The target is the thioredoxin domain of DnaJ homolog subfamily C member 10 from Xenopus laevis. Its binding site comprises the Trp-Cys-Pro-Pro-Cys motif and the neighbouring loops.

Target sequence: HVITLGPTNFPGKDRDTWLVDFFAPWCPPCRALLPELRIASKRLFGQIKFGTLDCTIHEGLCNMHNIRAYPTTVVFNHSNIHEYAGHNNAEEILEFIEDL

Starting minibinder, 93 residues: QLKSYGFFSKKNGKKFLKSLKELIKEYKKKVKEGEDDDEEYKEDLKALKNAYKVLKSPDVTKKEFTKAMNKLYMAASEELKEMIFPALEKALQ

Here is the predicted structure of the unmutated complex.
Amino acid sequence: HVITLGPTNFPGKDRDTWLVDFFAPWCPPCRALLPELRIASKRLFGQIKFGTLDCTIHEGLCNMHNIRAYPTTVVFNHSNIHEYAGHNNAEEILEFIEDL
Amino acid sequence: QLKSYGFFSKKNGKKFLKSLKELIKEYKKKVKEGEDDDEEYKEDLKALKNAYKVLKSPDVTKKEFTKAMNKLYMAASEELKEMIFPALEKALQ
Repeated sequence: HVITLGPTNFPGKDRDTWLVDFFAPWCPPCRALLPELRIASKRLFGQIKFGTLDCTIHEGLCNMHNIRAYPTTVVFNHSNIHEYAGHNNAEEILEFIEDL
Repeated sequence: QLKSYGFFSKKNGKKFLKSLKELIKEYKKKVKEGEDDDEEYKEDLKALKNAYKVLKSPDVTKKEFTKAMNKLYMAASEELKEMIFPALEKALQ
């Protein structure tokens, strides 16, 4: 499952690992990424939580994380933060996570 | 640089600007011909003009582009929002 994020449920002190997709609804590559995130989230169910954050709604959160372009995919693993720089496909996302 | 960080290059940006000009022209006509429903079209026209002013600059950065697009999207009516995505998608071709 891919969770819709906002200020109240954004990854914080939890011990869970999160993959967060910072996006905007007007952005064509963002729309292409969503089905790939759903594939990856099913394959990693119970291991990693997946979320999306709409930067047209939550601009403050996106600014805090220095999000300058969309989509931007970031993995929050406790105190570690890893930005994904690969292509919009599930297999590359899964490989990125495995190499962490 | 612009090719790898955006779904927009300068070439694609010019294509999108052309689409914005066509939308502005369409909305000017809607406002002129509208009756009681023209307030929404007037706000849409204003939002389109504001975005165009920012985006027509040859020095627009990627961050400025995303900010201008966010502002346009948030100000736009649902009808206009449905036109923004296809215009961007067409520009990327």

All structures and effects described here are computed, and none rests on a binding measurement. In the starting model, binder helix 3 surrounds target Trp26 with Phe65, Thr66, Met69 and Tyr73, while its Asn70 hydrogen-bonds to target Trp26 and Tyr70. Phe85, Leu88 and Leu92 of binder helix 4 cover target Pro28. Each mutant is made from, and compared with, the best design so far, termed the reference.

For E22K, the predicted call is better binding. The swap reverses a charge in binder helix 1, where neither side chain makes a lasting contact with the target, so the contacts do not explain the gain. This mutant becomes the reference.

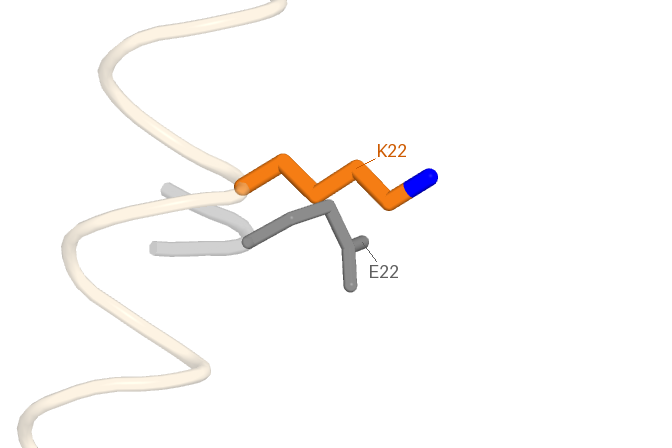
E22K, with no target residue near enough to draw; close-ups show old side chains in gray, new ones in orange and target residues in blue. Here and below, any dashes link polar atoms that lie close in one sampled model; some don't hold up in repeat predictions, and the text doesn't count them.

In predicted binding, the K62S/T66L/M74R mutant is improved. Within binder helix 3, Ser62 gives up the lysine's contact with target Ala69 and only grazes Arg68. Leu66 keeps the threonine's packing against target Trp26, Ala69 and Tyr70 and adds Arg68. Arg74 rests on target Thr56 as methionine does, but also hydrogen-bonds to its backbone and forms a salt bridge with target Glu59. Broader nonpolar contact and charge pairing may each help, although their shares cannot be separated. All three swaps are carried forward.

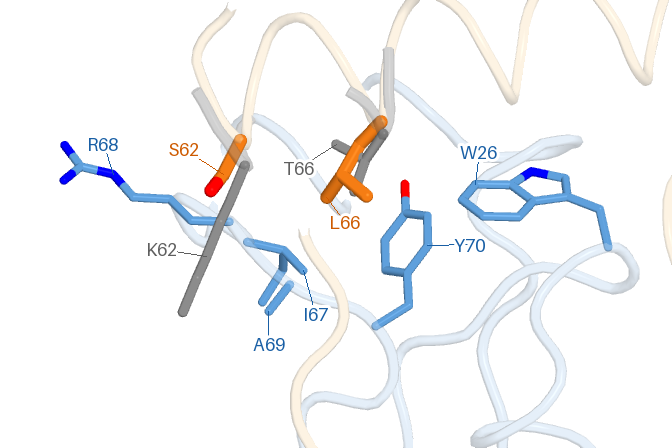
T66L and K62S beside target Trp26, Arg68, Ala69 and Tyr70.

On the modelled evidence, F16Y/S62K/N70T is a large loss for binding. The mutant cannot be placed reliably on the target. Binder position 16 lies outside the interface in helix 1, and Lys62 is compatible with the starting pose. Suspicion therefore falls on Thr70, which may be too short to replace the asparagine's hydrogen bonds to target Trp26 and Tyr70.

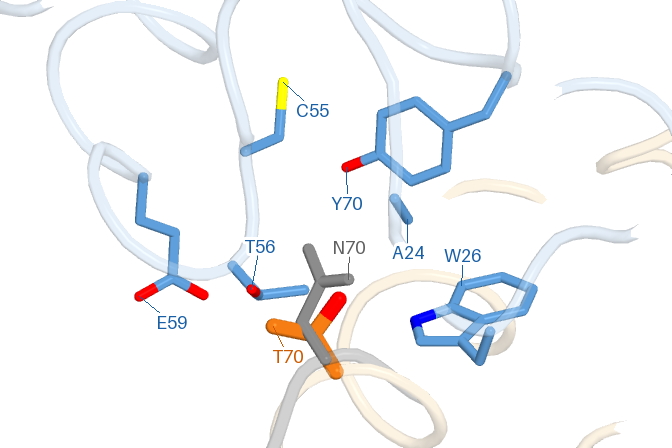
N70T beside target Trp26, Thr56 and Tyr70.

With L2F/R74S/F85Y in place, the target is predicted to be engaged less well than by the reference. Binder loop position 2 remains out of contact, and Tyr85 lies against target Pro28 and Arg31 as phenylalanine does. Ser74, however, loses the hydrogen bond to target Thr56 and the salt bridge to Glu59, and binder Tyr73 also leaves Thr56. Removing the arginine is the likeliest cause, though it is not tested alone.

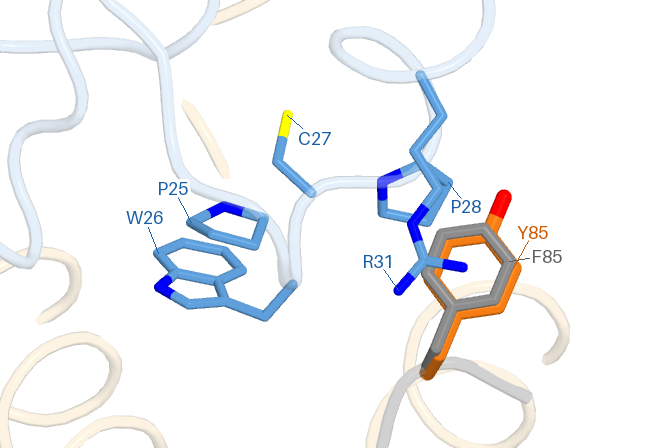
F85Y beside target Pro28 and Arg31.

The L66H mutant's modelled grip on the target is looser than before. Histidine retains target Trp26, Ala69 and Tyr70 but misses Arg68, and binder Arg74 loses its bond to the backbone of target Thr56. A new hydrogen bond from binder Lys3 to the backbone of target Pro71 apparently does not compensate.

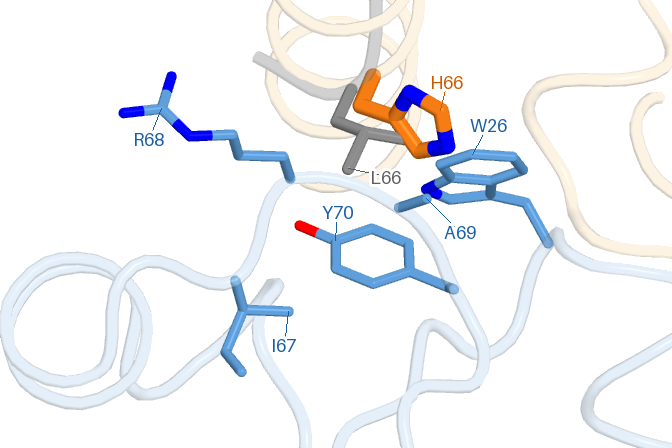
L66H beside target Trp26, Arg68, Ala69 and Tyr70.

For L66Q, computed binding to the target is lower. Glutamine likewise keeps target Trp26, Ala69 and Tyr70 and loses Arg68, while adding a hydrogen bond to the Ala69 backbone. That bond may not repay the cost of withdrawing a polar amide from water.

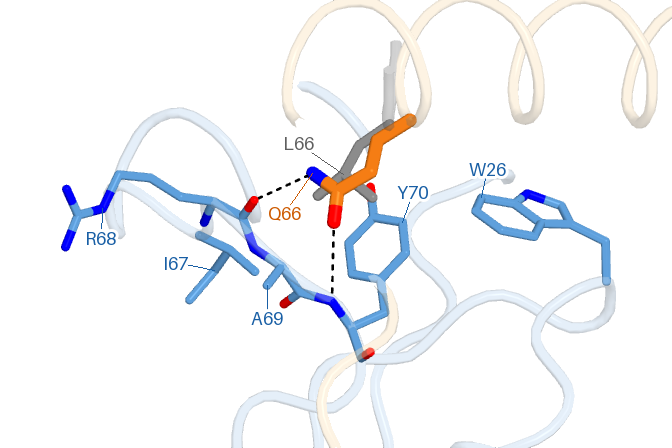
L66Q beside target Trp26, Arg68, Ala69 and Tyr70.

For L88V, the predicted call is no appreciable difference. The smaller valine in binder helix 4 still reaches target Trp26 and Pro28, suggesting some latitude in aliphatic size. The reference keeps leucine.

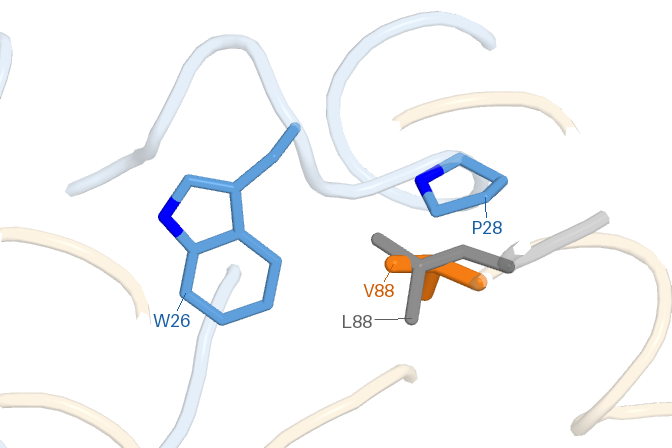
L88V beside target Trp26 and Pro28.

In predicted binding, the Y73F/F85Q/L88F mutant is severely impaired, and no dependable pose emerges. The swaps remove a hydroxyl from the ring facing target Pro25, Trp26 and Thr56, replace the ring on Pro28 and Arg31 with an amide, and add bulk beside Trp26 and Pro28. Any of these could disturb the fit.

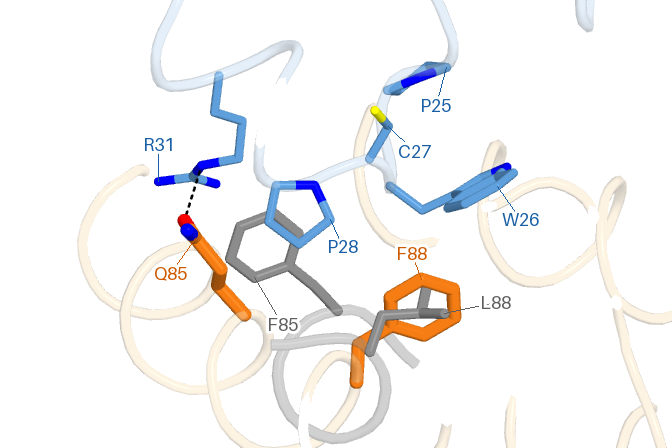
F85Q and L88F beside target Trp26, Pro28 and Arg31.

Judged from the model, N70H is a large loss for binding. Histidine still hydrogen-bonds to target Trp26 and Tyr70 and adds packing against Trp26 and Cys55, while binder Tyr5 picks up target Ala69. These contacts do not account for the result; the ring may simply be too bulky for the site.

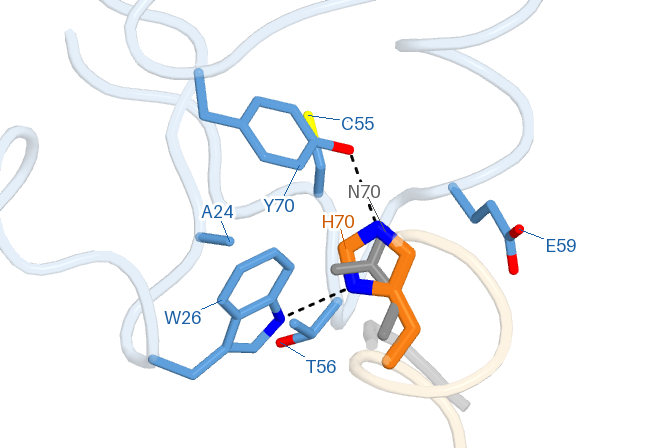
N70H beside target Trp26, Cys55, Thr56 and Tyr70.

With K3V/L66F/L92Y in place, the target is expected to be engaged less well than by the reference. Binder loop position 3 has no persistent contact before or after, and both new rings keep the leucines' partners: target Trp26 and Arg68 to Tyr70 for Phe66, and target Pro28 and Pro29 for Tyr92. Binder Phe85, however, slips off Pro28, perhaps because the added bulk unsettles the packing.

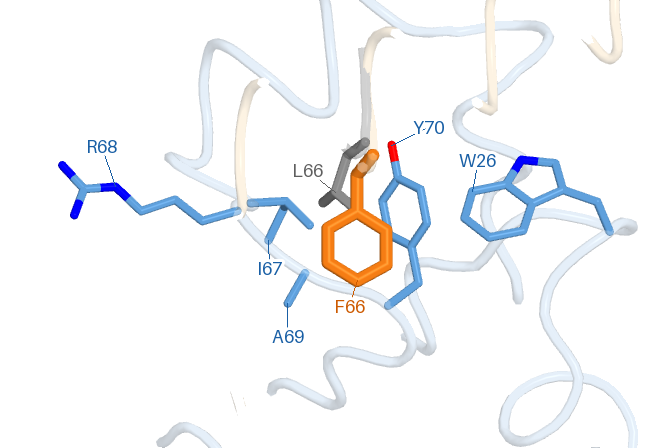
L66F beside target Trp26, Arg68, Ala69 and Tyr70.

The F7Q mutant's predicted grip on the target is tighter than before. In the reference, binder loop residue Phe7 has no stable partner, whereas Gln7 lies against target Ala69 and Tyr70 and hydrogen-bonds to the Pro71 backbone. The pose shifts and its neighbours join in: the backbone of binder Gly6 bonds to target Asn88, and binder Phe8 meets target Trp26 and pairs backbone to backbone with Tyr70. Anchoring this loop seems to outweigh the departure of binder Phe65 from Trp26. This mutant becomes the reference.

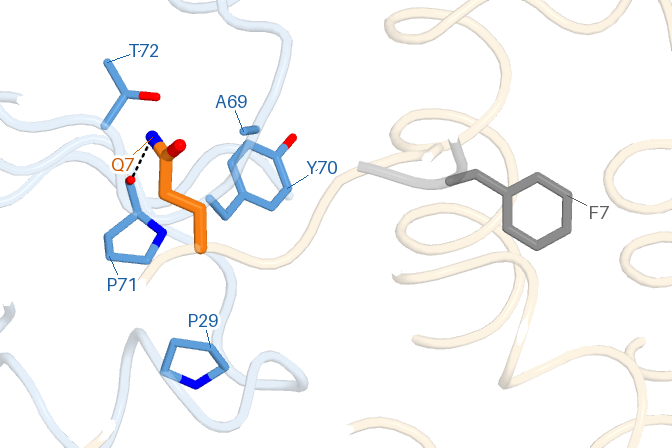
F7Q beside target Ala69, Tyr70 and Pro71, with the old binder laid onto the new pose.

For L66K, computed binding to the target is much lower. Lysine hydrogen-bonds to the backbone of target Ile67 and keeps Arg68 and Tyr70, but loses Ala69. The binder moves, parting its Gly6 from target Asn88 and undoing the packing of its Gln7 on target Ala69 and Tyr70. A positive charge beside target Arg68 may add to the penalty.

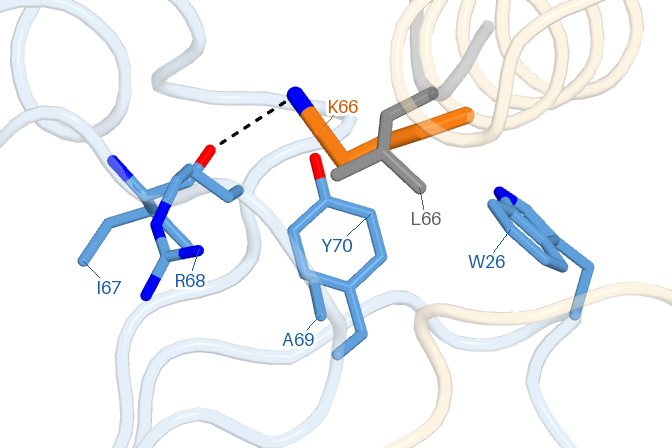
L66K beside target Ile67, Arg68, Ala69 and Tyr70.

For F8I/L66V/F85Q, the predicted call is far worse binding. In an altered pose, binder Ile8 lets go of target Trp26 and Tyr70, Val66 trades target Arg68 and Ala69 for Trp26, and Gln85 leaves target Pro28 and Arg31 for Trp26. The binder's Gly6 bond and Gln7 packing also disappear. With changes so widespread, no single swap can be blamed.

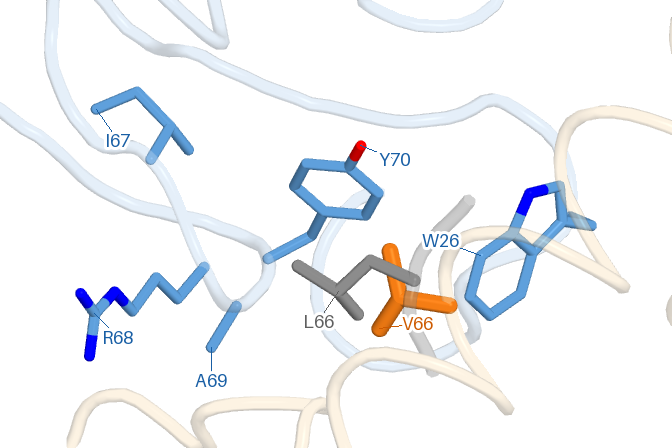
L66V beside target Trp26, Arg68, Ala69 and Tyr70.

In modelled binding, the Y73L mutant is severely impaired, with no trustworthy placement on the target. The binder's tyrosine spans target Pro25, Trp26 and Thr56, and leucine presumably lacks the reach and flat face needed to cover them.

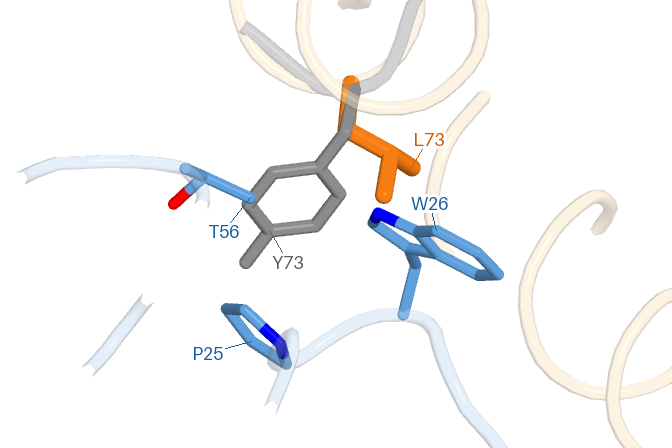
Y73L beside target Pro25, Trp26 and Thr56, with the mutant laid onto the earlier pose.

By prediction, L66Y is a large loss for binding. Tyrosine keeps target Arg68, Ala69 and Tyr70 and adds Trp26, while binder Phe65 and Asn70 regain packing on target Trp26 and Tyr70, respectively. Yet the binder's Gly6 bond and Gln7 packing are lost, suggesting that the larger ring competes with the loop for the same surface.

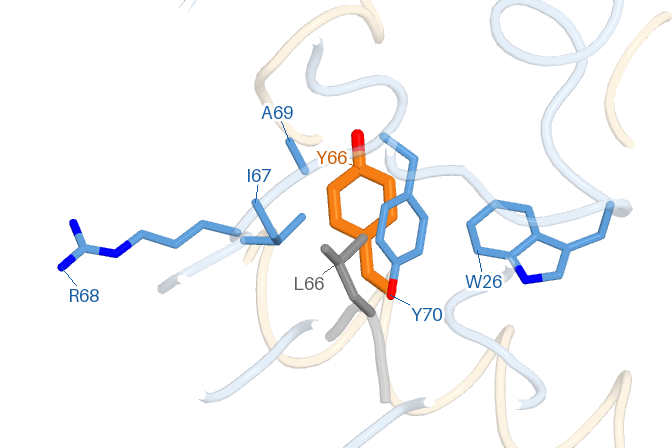
L66Y beside target Trp26, Arg68, Ala69 and Tyr70.

With N70E in place, the target is predicted to be engaged far less well than by the reference, and the pose becomes uncertain. Asparagine can both donate and accept hydrogen bonds beside target Trp26 and Tyr70. Glutamate is longer, only accepts, and would bring a negative charge near target Glu59, any of which might explain the loss.

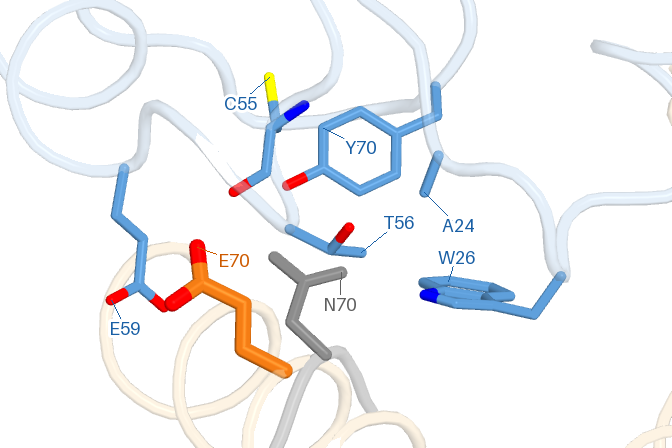
N70E beside target Trp26, Glu59 and Tyr70, with the mutant laid onto the earlier pose.

The Y73V mutant's computed grip on the target is far looser than before. Valine keeps target Trp26 but reaches neither Pro25 nor Thr56. The binder resettles, with its Tyr5 pairing with the backbone of target Tyr70 and its Phe65 and Phe85 meeting target Trp26 and Pro25, respectively, while its Gly6 bond and Gln7 packing go. As with leucine, a smaller aliphatic group seems a poor substitute for the ring.

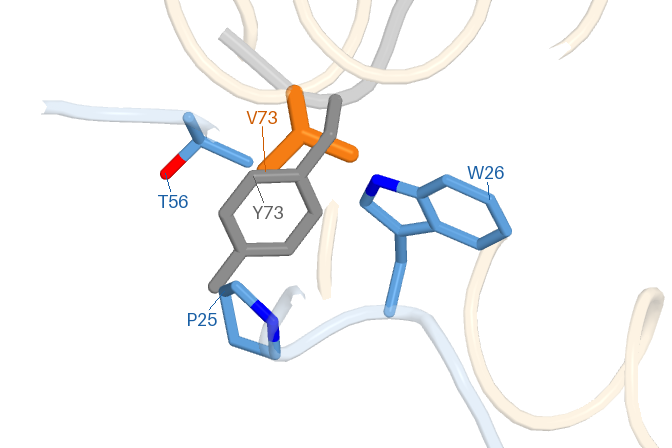
Y73V beside target Pro25, Trp26 and Thr56.

The best design overall carries F7Q, E22K, K62S, T66L and M74R. It is predicted to bind far better than the start, with a confidently modelled interface.

Final sequence: QLKSYGQFSKKNGKKFLKSLKKLIKEYKKKVKEGEDDDEEYKEDLKALKNAYKVLKSPDVTSKEFLKAMNKLYRAASEELKEMIFPALEKALQ

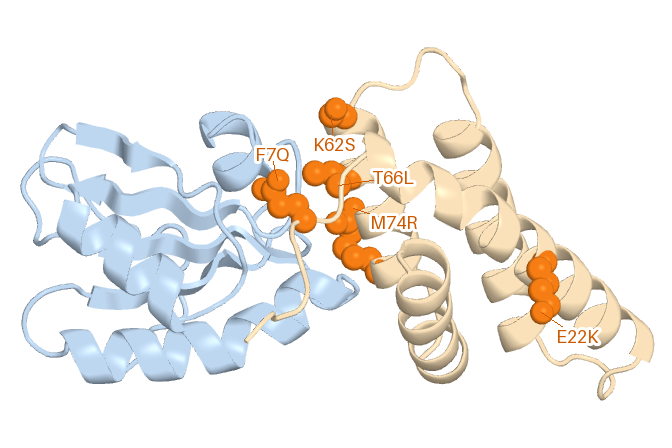
The final complex, with the target in pale blue, the binder in pale orange and side chains that differ from the start as orange spheres.

The predictions favor an interface carried by binder helix 3: leucine at 66 against target Arg68 to Tyr70, a compact, neutral asparagine at 70 bonding to target Trp26 and Tyr70, and tyrosine at 73 across target Pro25, Trp26 and Thr56. Arginine at binder position 74, paired with target Glu59, and phenylalanine at binder position 85, over target Pro28 and Arg31, also appear useful, though the evidence comes only from combined swaps. Binder position 88 accepts leucine or valine, and glutamine at 7 is favored for drawing the loop against the target backbone. The predictions argue against polar, charged or aromatic replacements at binder position 66, larger or charged ones at 70, and smaller aliphatic ones at 73, even when these bring new contacts of their own.